# Tuning a minibinder against a DUF2249 protein

The surface this minibinder covers belongs to a bacterial DUF2249 domain-containing protein. It combines a loop of glutamates and small side chains with a neighboring helix that mixes hydrophobic and polar residues.

Target sequence: MNLLPQNAQEIEVVGATVPFYKYEENGVTFIQFDSSKAGHPEPMINAMSGLQTIQGDEKLIMLNSKPPMGLFPKIENEFDFEHEEIKPGLTRVVFSKKGQNTTDTNFNDTTCGGGSCSN

Starting binder, 66 residues: GDDDDSDDIWWKAFKLWIRLVRERLGSGRSRREALEEIKREVLRAFPEEQREEIRELLEKMIERLA

Here is the predicted structure of the unmutated complex.
């Protein structure tokens, strides 16, 4: 199973104890780390490091040996999360920020940079 | 997980580390020296009996950044 795209780039994340990678798929930016071989408290520390790094519509992907059940109550007011066991002993968790700002727009293109395309 | 004090120790260490690294990383020439100094400062914020566990975590964080 290919868990990272070929063009993923390692990024520096303060607070990380494992490598973090950044990539885009279908216009969505993902930040991903794998703590499945790490012991307490590293899975939660790395998840928090990633959650502090994602912005806007970016998503954090955590690969871990089990769902981080202790983390979810601490963050559920600010983040949505989904998890799925993708293989025996390997869980994939996807985090995203709750309730993006109303009318938040992704501007990284000069075509609309001269003004809002709506008024 | 629940609200016990052992998780608070990791939260406190994590938050202090993040703050100090963001404030100081990139201002000095030797990244390793800066990170080692920050580690010592973080450890001073905790009772001595807690420092060994926190030191091990911080050393892993340093290896990712240095």
């Amino acid at each position: 199973m290919n868990l990272l795209p070929q063009n993923a780039q390692e990024i520096e994340v303060v607070g990380a104890t494992v490598p973090f990678y950044k990539y885009e798929e279908n216009g969505v930016t993902f930040i991903q780390f794998d703590s499945s071989k790490a012991g307490h408290p590293e899975p939660m520390i790395n998840a928090m490091s990633g959650l502090q790094t994602i912005q806007g519509d970016e998503k954090l992907i955590m690969l871990n040996s089990k769902p981080p059940m202790g983390l979810f109550p601490k963050i559920e007011n600010e983040f949505d999360f989904e998890h799925e066991e993708i293989k025996p002993g390997l869980t994939r968790v996807v985090f995203s920020k709750k309730g993006q700002n109303t009318t938040d727009t992704n501007f990284n293109d000069t075509t609309c940079g001269g003004g809002s395309c709506s008024n | 997980g629940d609200d016990d004090d052992s998780d608070d120790i990791w939260w406190k260490a994590f938050k202090l580390w993040i703050r100090l690294v963001r404030e100081r990383l990139g201002s000095g020439r030797s990244r390793r020296e800066a990170l080692e100094e920050i580690k010592r400062e973080v450890l001073r914020a905790f009772p001595e009996e807690q420092r060994e566990e926190i030191r091990e975590l911080l050393e892993k964080m340093i290896e990712r950044l240095a």

The target loop spans Glu10 to Pro19, and the helical stretch runs from Glu42 to Gln52. The binder meets them mainly with its first and third helices. Whether a swap strengthens, weakens or preserves binding is judged by computation, and the structures too are modelled rather than measured. Each mutant is built on and compared with the current lead, the best design so far.

## D2K

Would one expect D2K to bind less well than the starting design?

Result: No, comparable binding is expected. Position 2 sits at the tip of the binder's first helix, where neither aspartate nor lysine keeps a lasting contact with the target. The swap is dropped.

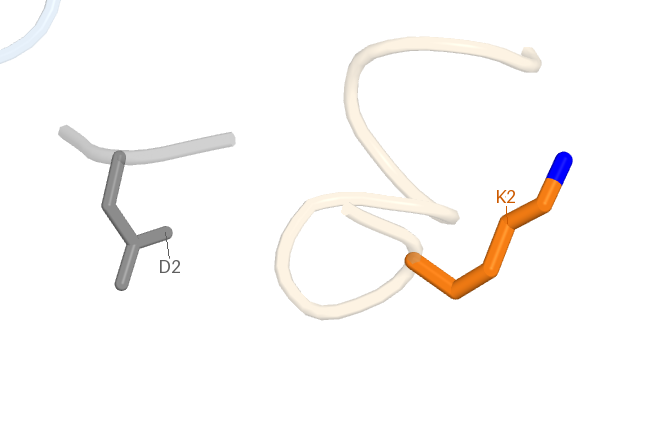
D2K, old binder overlaid on the new pose, with the old side chain gray and the new orange; target residues, blue in close-ups, are too distant to appear. These views use one predicted model apiece and draw its polar contacts as dashes; the description keeps to bonds found in a majority of the models.

## R64M

What is the verdict on R64M: tighter, looser or the same?

Result: Predicted to be far looser. Binder Arg64, on the third helix, forms a salt bridge with target Glu10 and lies against target Thr17, Val18 and Pro19. Methionine is long but uncharged, and the mutant cannot be placed reliably on the target. Arginine stays.

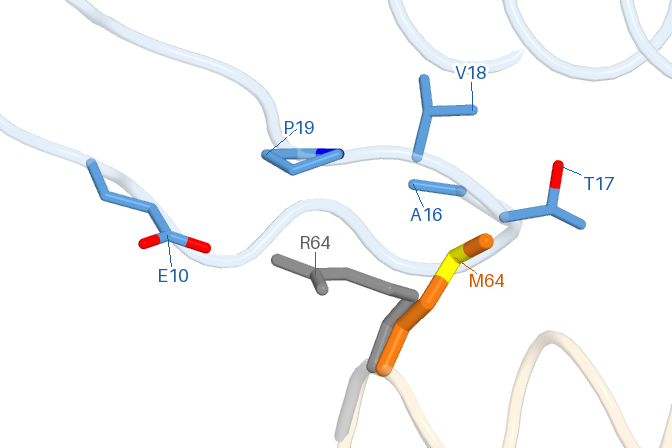
R64M overlaid on the earlier pose, beside target Glu10 and Ala16 to Pro19.

## R31K and K60S

Is the R31K and K60S mutant predicted to be worse at binding than the current lead?

Result: Yes, it is predicted to be worse. On the binder's second helix, Lys31 preserves arginine's salt bridge to target Glu12. On the third, Ser60 still touches target Thr17 but loses lysine's packing and salt bridge with target Glu42. That loss is the likelier cause, though the pair cannot prove it. Neither swap is kept.

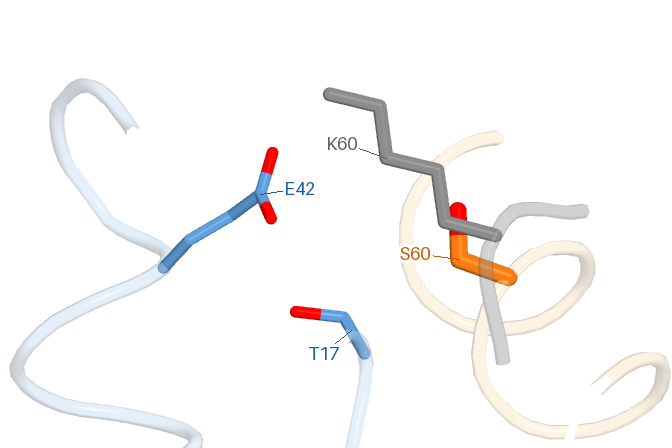
K60S with target Thr17 and Glu42.

## K60Q

Is weaker binding expected from K60Q?

Result: Yes, weaker binding is predicted. Glutamine is longer than serine, yet it only grazes target Thr17 and Glu42. Binder position 60 appears to need positive charge along with reach, so lysine remains.

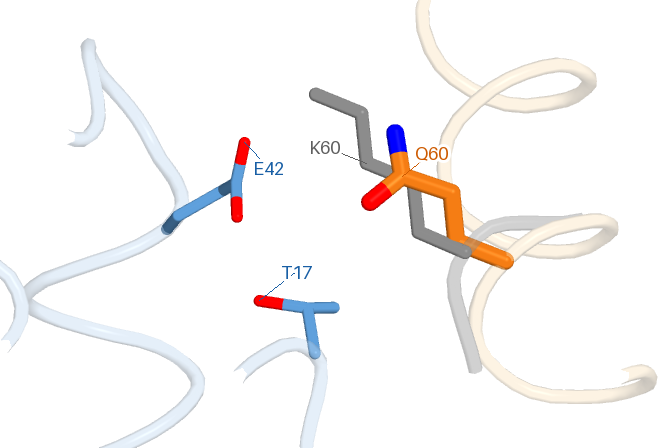
K60Q with target Thr17 and Glu42.

## W10F

Does W10F make predicted binding tighter, looser or the same?

Result: About the same, as modelled. On the binder's first helix, either ring rests on target Pro41, suggesting that tryptophan's extra bulk is dispensable. Binder Arg22 gains a hydrogen bond to target Gln52 without evident benefit, and the lead is unchanged.

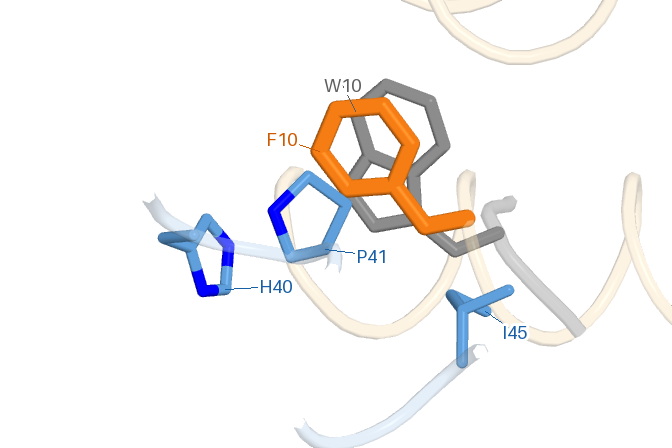
W10F with target His40, Pro41 and Ile45.

## I18V

Is I18V modelled as a worse binder than the current lead?

Result: No, it is predicted to be better, and it becomes the current lead. Both side chains pack from the binder's first helix against target Val14. Valine is one carbon smaller and may fit more comfortably, but the contacts alone do not explain the gain.

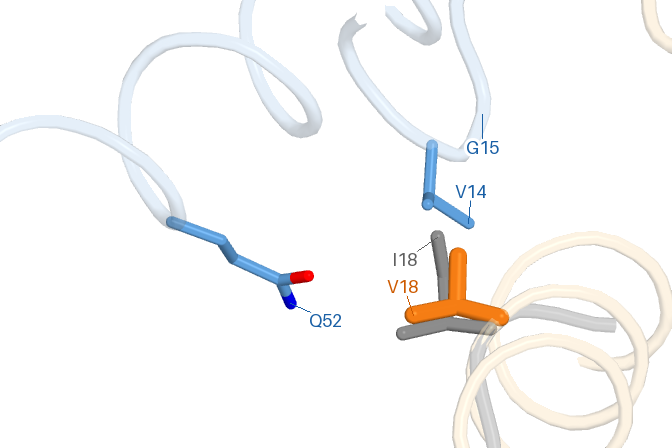
I18V with target Val14, Gly15 and Gln52.

## D3A and W10Y

Would one expect D3A with W10Y to weaken binding?

Result: No, similar binding is expected. Binder Asp3 only brushes target Lys74, so alanine has little to lose. Binder Tyr10 covers target Pro41 as tryptophan does, again suggesting tolerance for different rings. The pair is set aside.

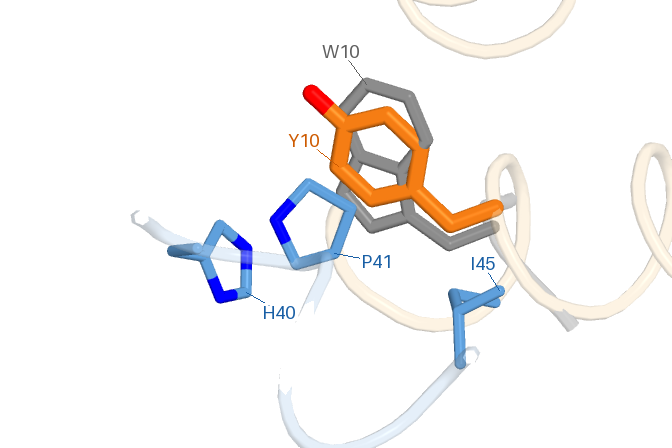
W10Y with target His40, Pro41 and Ile45.

## W17F

Tighter, looser or the same for W17F?

Result: Computed binding is about the same. Trp17, on the binder's first helix, skims target Val14 and Gly15, while phenylalanine skims only Gly15. The position seems peripheral, and the lead keeps tryptophan.

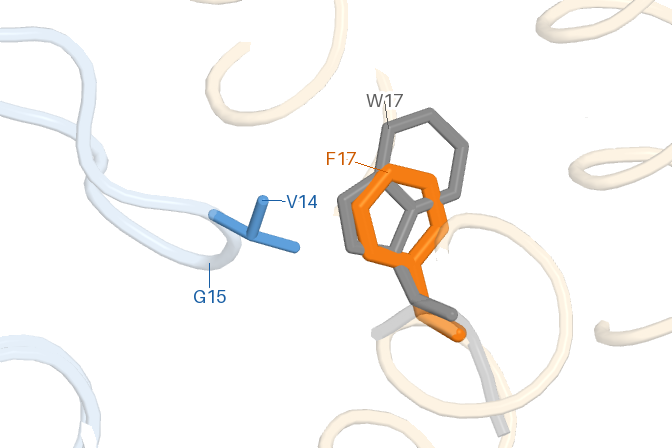
W17F with target Val14 and Gly15.

## R64S

Is R64S expected to bind worse than the current lead?

Result: Yes, far worse in the prediction. Binder Ser64 scarcely reaches target Ala16, giving up the Glu10 salt bridge and the packing along Thr17 to Pro19. New contact between binder Leu57 and target Ile45 apparently cannot compensate. The swap is rejected.

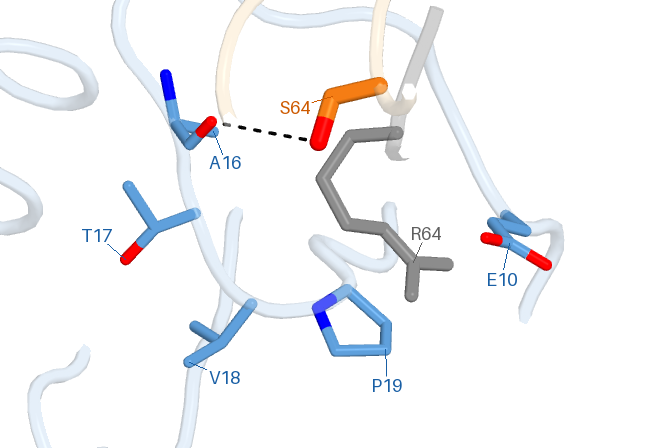
R64S with target Glu10 and Ala16 to Pro19.

## L65K

Is L65K expected to bind less well than the current lead?

Result: Yes, much weaker binding is predicted. Leu65, near the end of the binder's third helix, packs against target Glu12. Lysine makes a salt bridge there instead, and binder Arg64 adds contact with target Ala16. Charged groups pay a price for shedding water, so the new pairing may be worth less than leucine's packing. Leucine stays.

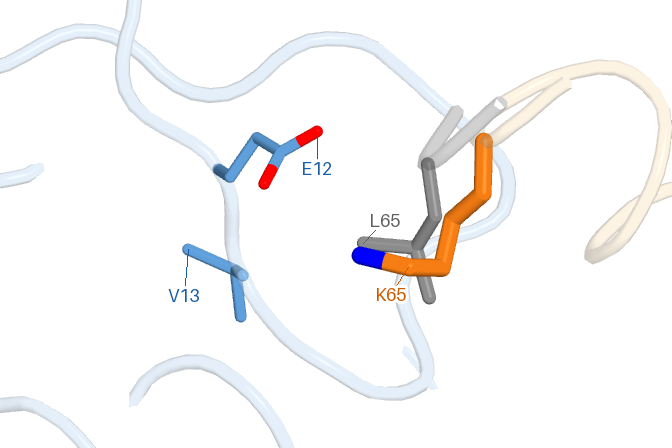
L65K with target Glu12 and Val13.

## W10Y and F14R

What is the call on W10Y with F14R: tighter, looser or the same?

Result: Predicted tighter, and both swaps join the current lead. Phe14, on the binder's first helix, lies against target Gly15, Ile45, Met48, Ser49 and Gln52. Arginine retains the Ile45 packing and hydrogen bonds to Ser49 and Gln52, plausibly a better match for this partly polar patch. Binder Tyr10 reaches target Ile45 as well as Pro41. W10Y made little difference alongside D3A, which points toward F14R, but the two may cooperate.

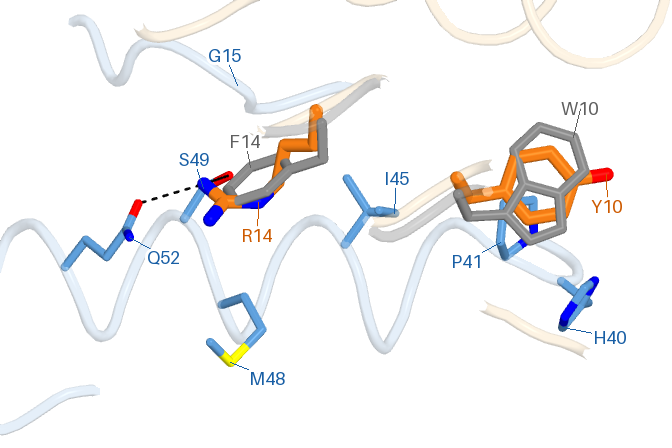
F14R and W10Y with target Pro41, Ile45, Met48, Ser49 and Gln52.

## S6L

Is the S6L mutant predicted to be worse at binding?

Result: Yes, it is modelled as worse. Ser6, early in the binder's first helix, lightly touches target His40. Leucine finds no stable partner, and binder Tyr10 loses its contact with target Ile45, so the added bulk may disturb nearby packing. Serine is retained.

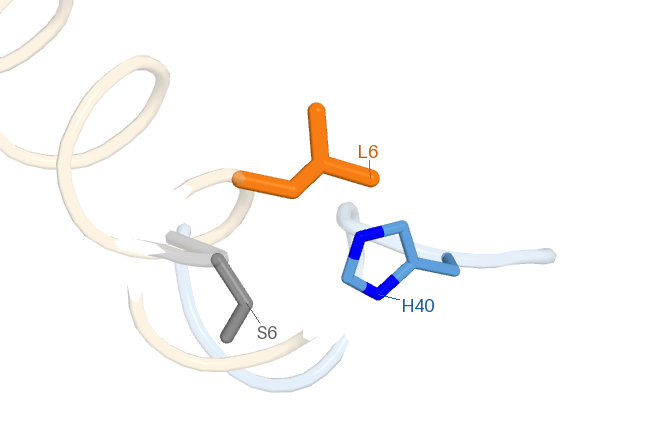
S6L with target His40.

## V18T

Should we expect V18T to bind less well than the current lead?

Result: No, comparable binding is expected. Threonine resembles valine in shape and still meets target Val14, suggesting that size matters more than polarity here. Binder Arg14 loses its hydrogen bond to target Ser49, and binder Met61 its contact with target Thr17, at no clear cost. Valine stays.

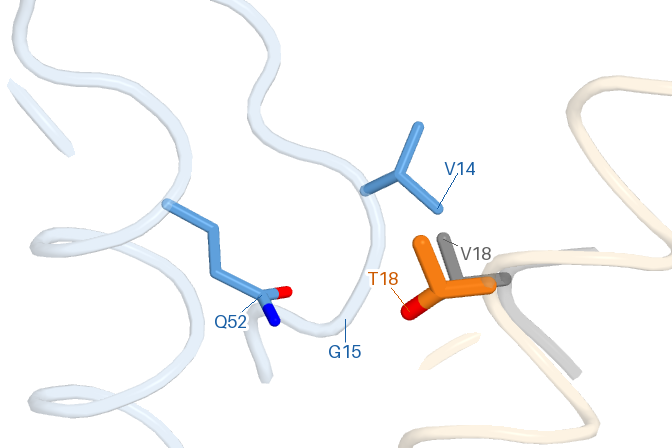
V18T with target Val14, Gly15 and Gln52.

## W11F

Is computed binding with W11F tighter, looser or the same?

Result: Tighter, by prediction, making this the current lead. Trp11, on the binder's first helix, leans on target Met48, whereas phenylalanine contacts target Met44, Ile45 and Lys74. The smaller ring seems to settle better into this largely hydrophobic patch.

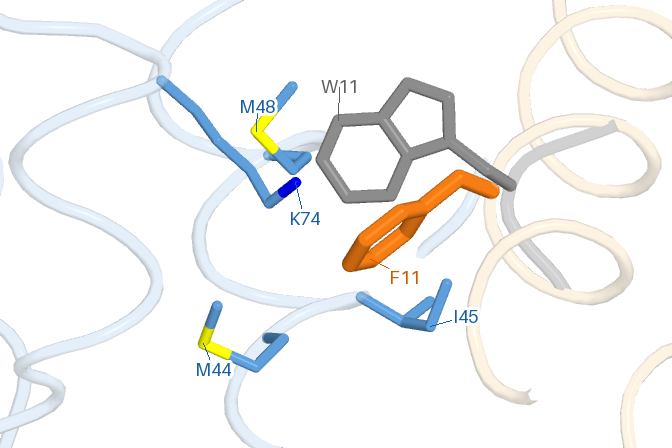
W11F with target Met44, Ile45, Met48 and Lys74.

## R64Y

Is R64Y expected to be worse at binding than the current lead?

Result: Yes, it is predicted to be far worse and is discarded. No dependable bound arrangement emerges, leaving tyrosine's contacts unknown. Like methionine and serine, it cannot form a salt bridge with target Glu10, which suggests that bulk alone cannot replace binder Arg64.

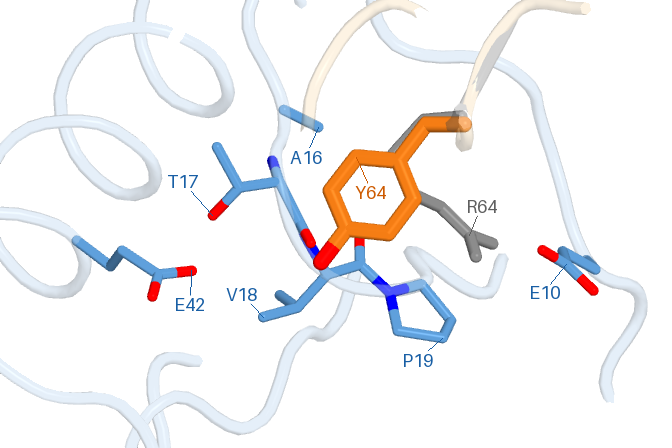
R64Y overlaid on the earlier pose, beside target Glu10, Ala16 to Pro19, and Glu42.

## R22N

Is a loss of binding expected from R22N?

Result: No, similar binding is predicted. Arg22, on the binder's first helix, makes only glancing contact with target Gln52, and asparagine does the same with target Val14. Neither appears to contribute much, and the lead stands.

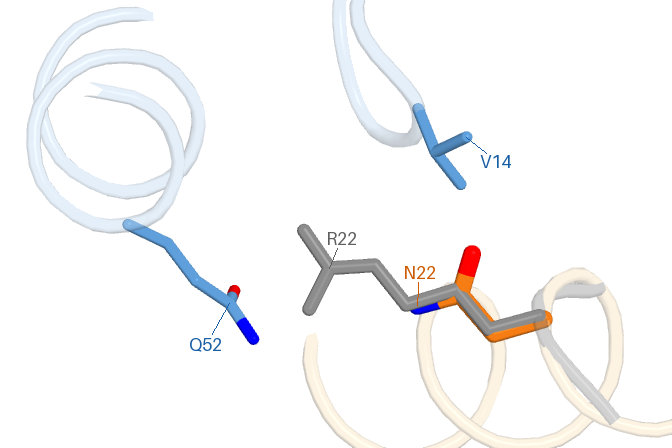
R22N with target Val14 and Gln52.

## Y10F and R14T

What is the verdict on Y10F with R14T: tighter, looser or the same?

Result: Far looser in the model. Binder Thr14 packs against target Met44, Ile45 and Met48 but lacks arginine's hydrogen bonds to Ser49 and Gln52. Binder Phe10 keeps target His40 and Pro41 while trading Ile45 for Met44.

The whole binder shifts. Its Phe11 leaves target Met44 and Ile45 for Ile75, its Lys15 and Val18 meet target Met48, and its Asp7 loses a hydrogen bond to target His40. Arg14 may help hold the helix in place, although neither swap is tested alone. Both are dropped.

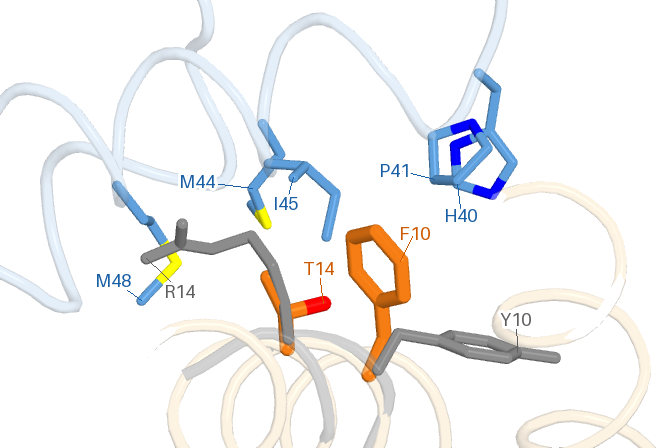
R14T and Y10F, old binder overlaid on the new pose, with target His40, Pro41, Met44, Ile45 and Met48.

## The final design: W10Y, W11F, F14R and I18V

The best design carries these four swaps. It is predicted to bind far better than the start, with a confidently modelled interface.

Final sequence: GDDDDSDDIYFKARKLWVRLVRERLGSGRSRREALEEIKREVLRAFPEEQREEIRELLEKMIERLA

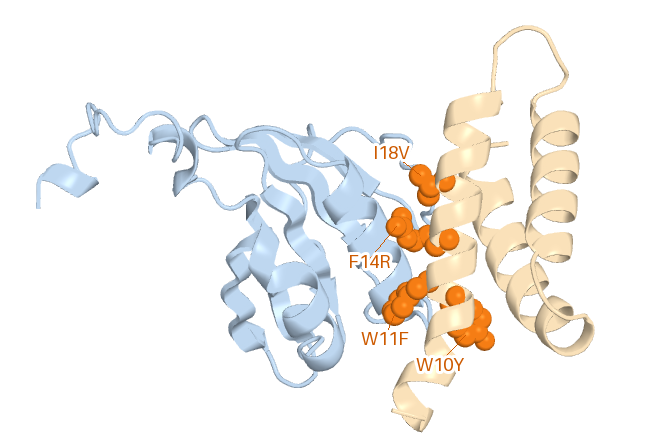
The final complex, target pale blue and binder pale orange, with side chains that differ from the start as orange spheres.

## What this target wants

Around the target's glutamates, the predictions favor long, positive binder side chains: Arg64 for Glu10, Lys60 for Glu42, and Arg31 (or perhaps lysine) for Glu12. Binder Val21, Met61 and Leu65 add packing along the loop, and position 18 does best with a compact branched residue against target Val14.

Along the target helix, they favor an aromatic ring at binder position 10 over target Pro41, and phenylalanine at 11 against target Met44 and Ile45. Binder Arg14, introduced with Tyr10, combines packing with hydrogen bonds to target Ser49 and Gln52.

Binder positions 2, 3, 17 and 22 tolerate the swaps tried. The predictions argue against neutral residues at 60 or 64, leucine at 6, and Y10F combined with R14T. They also disfavor lysine at 65, even though it offers a new salt bridge.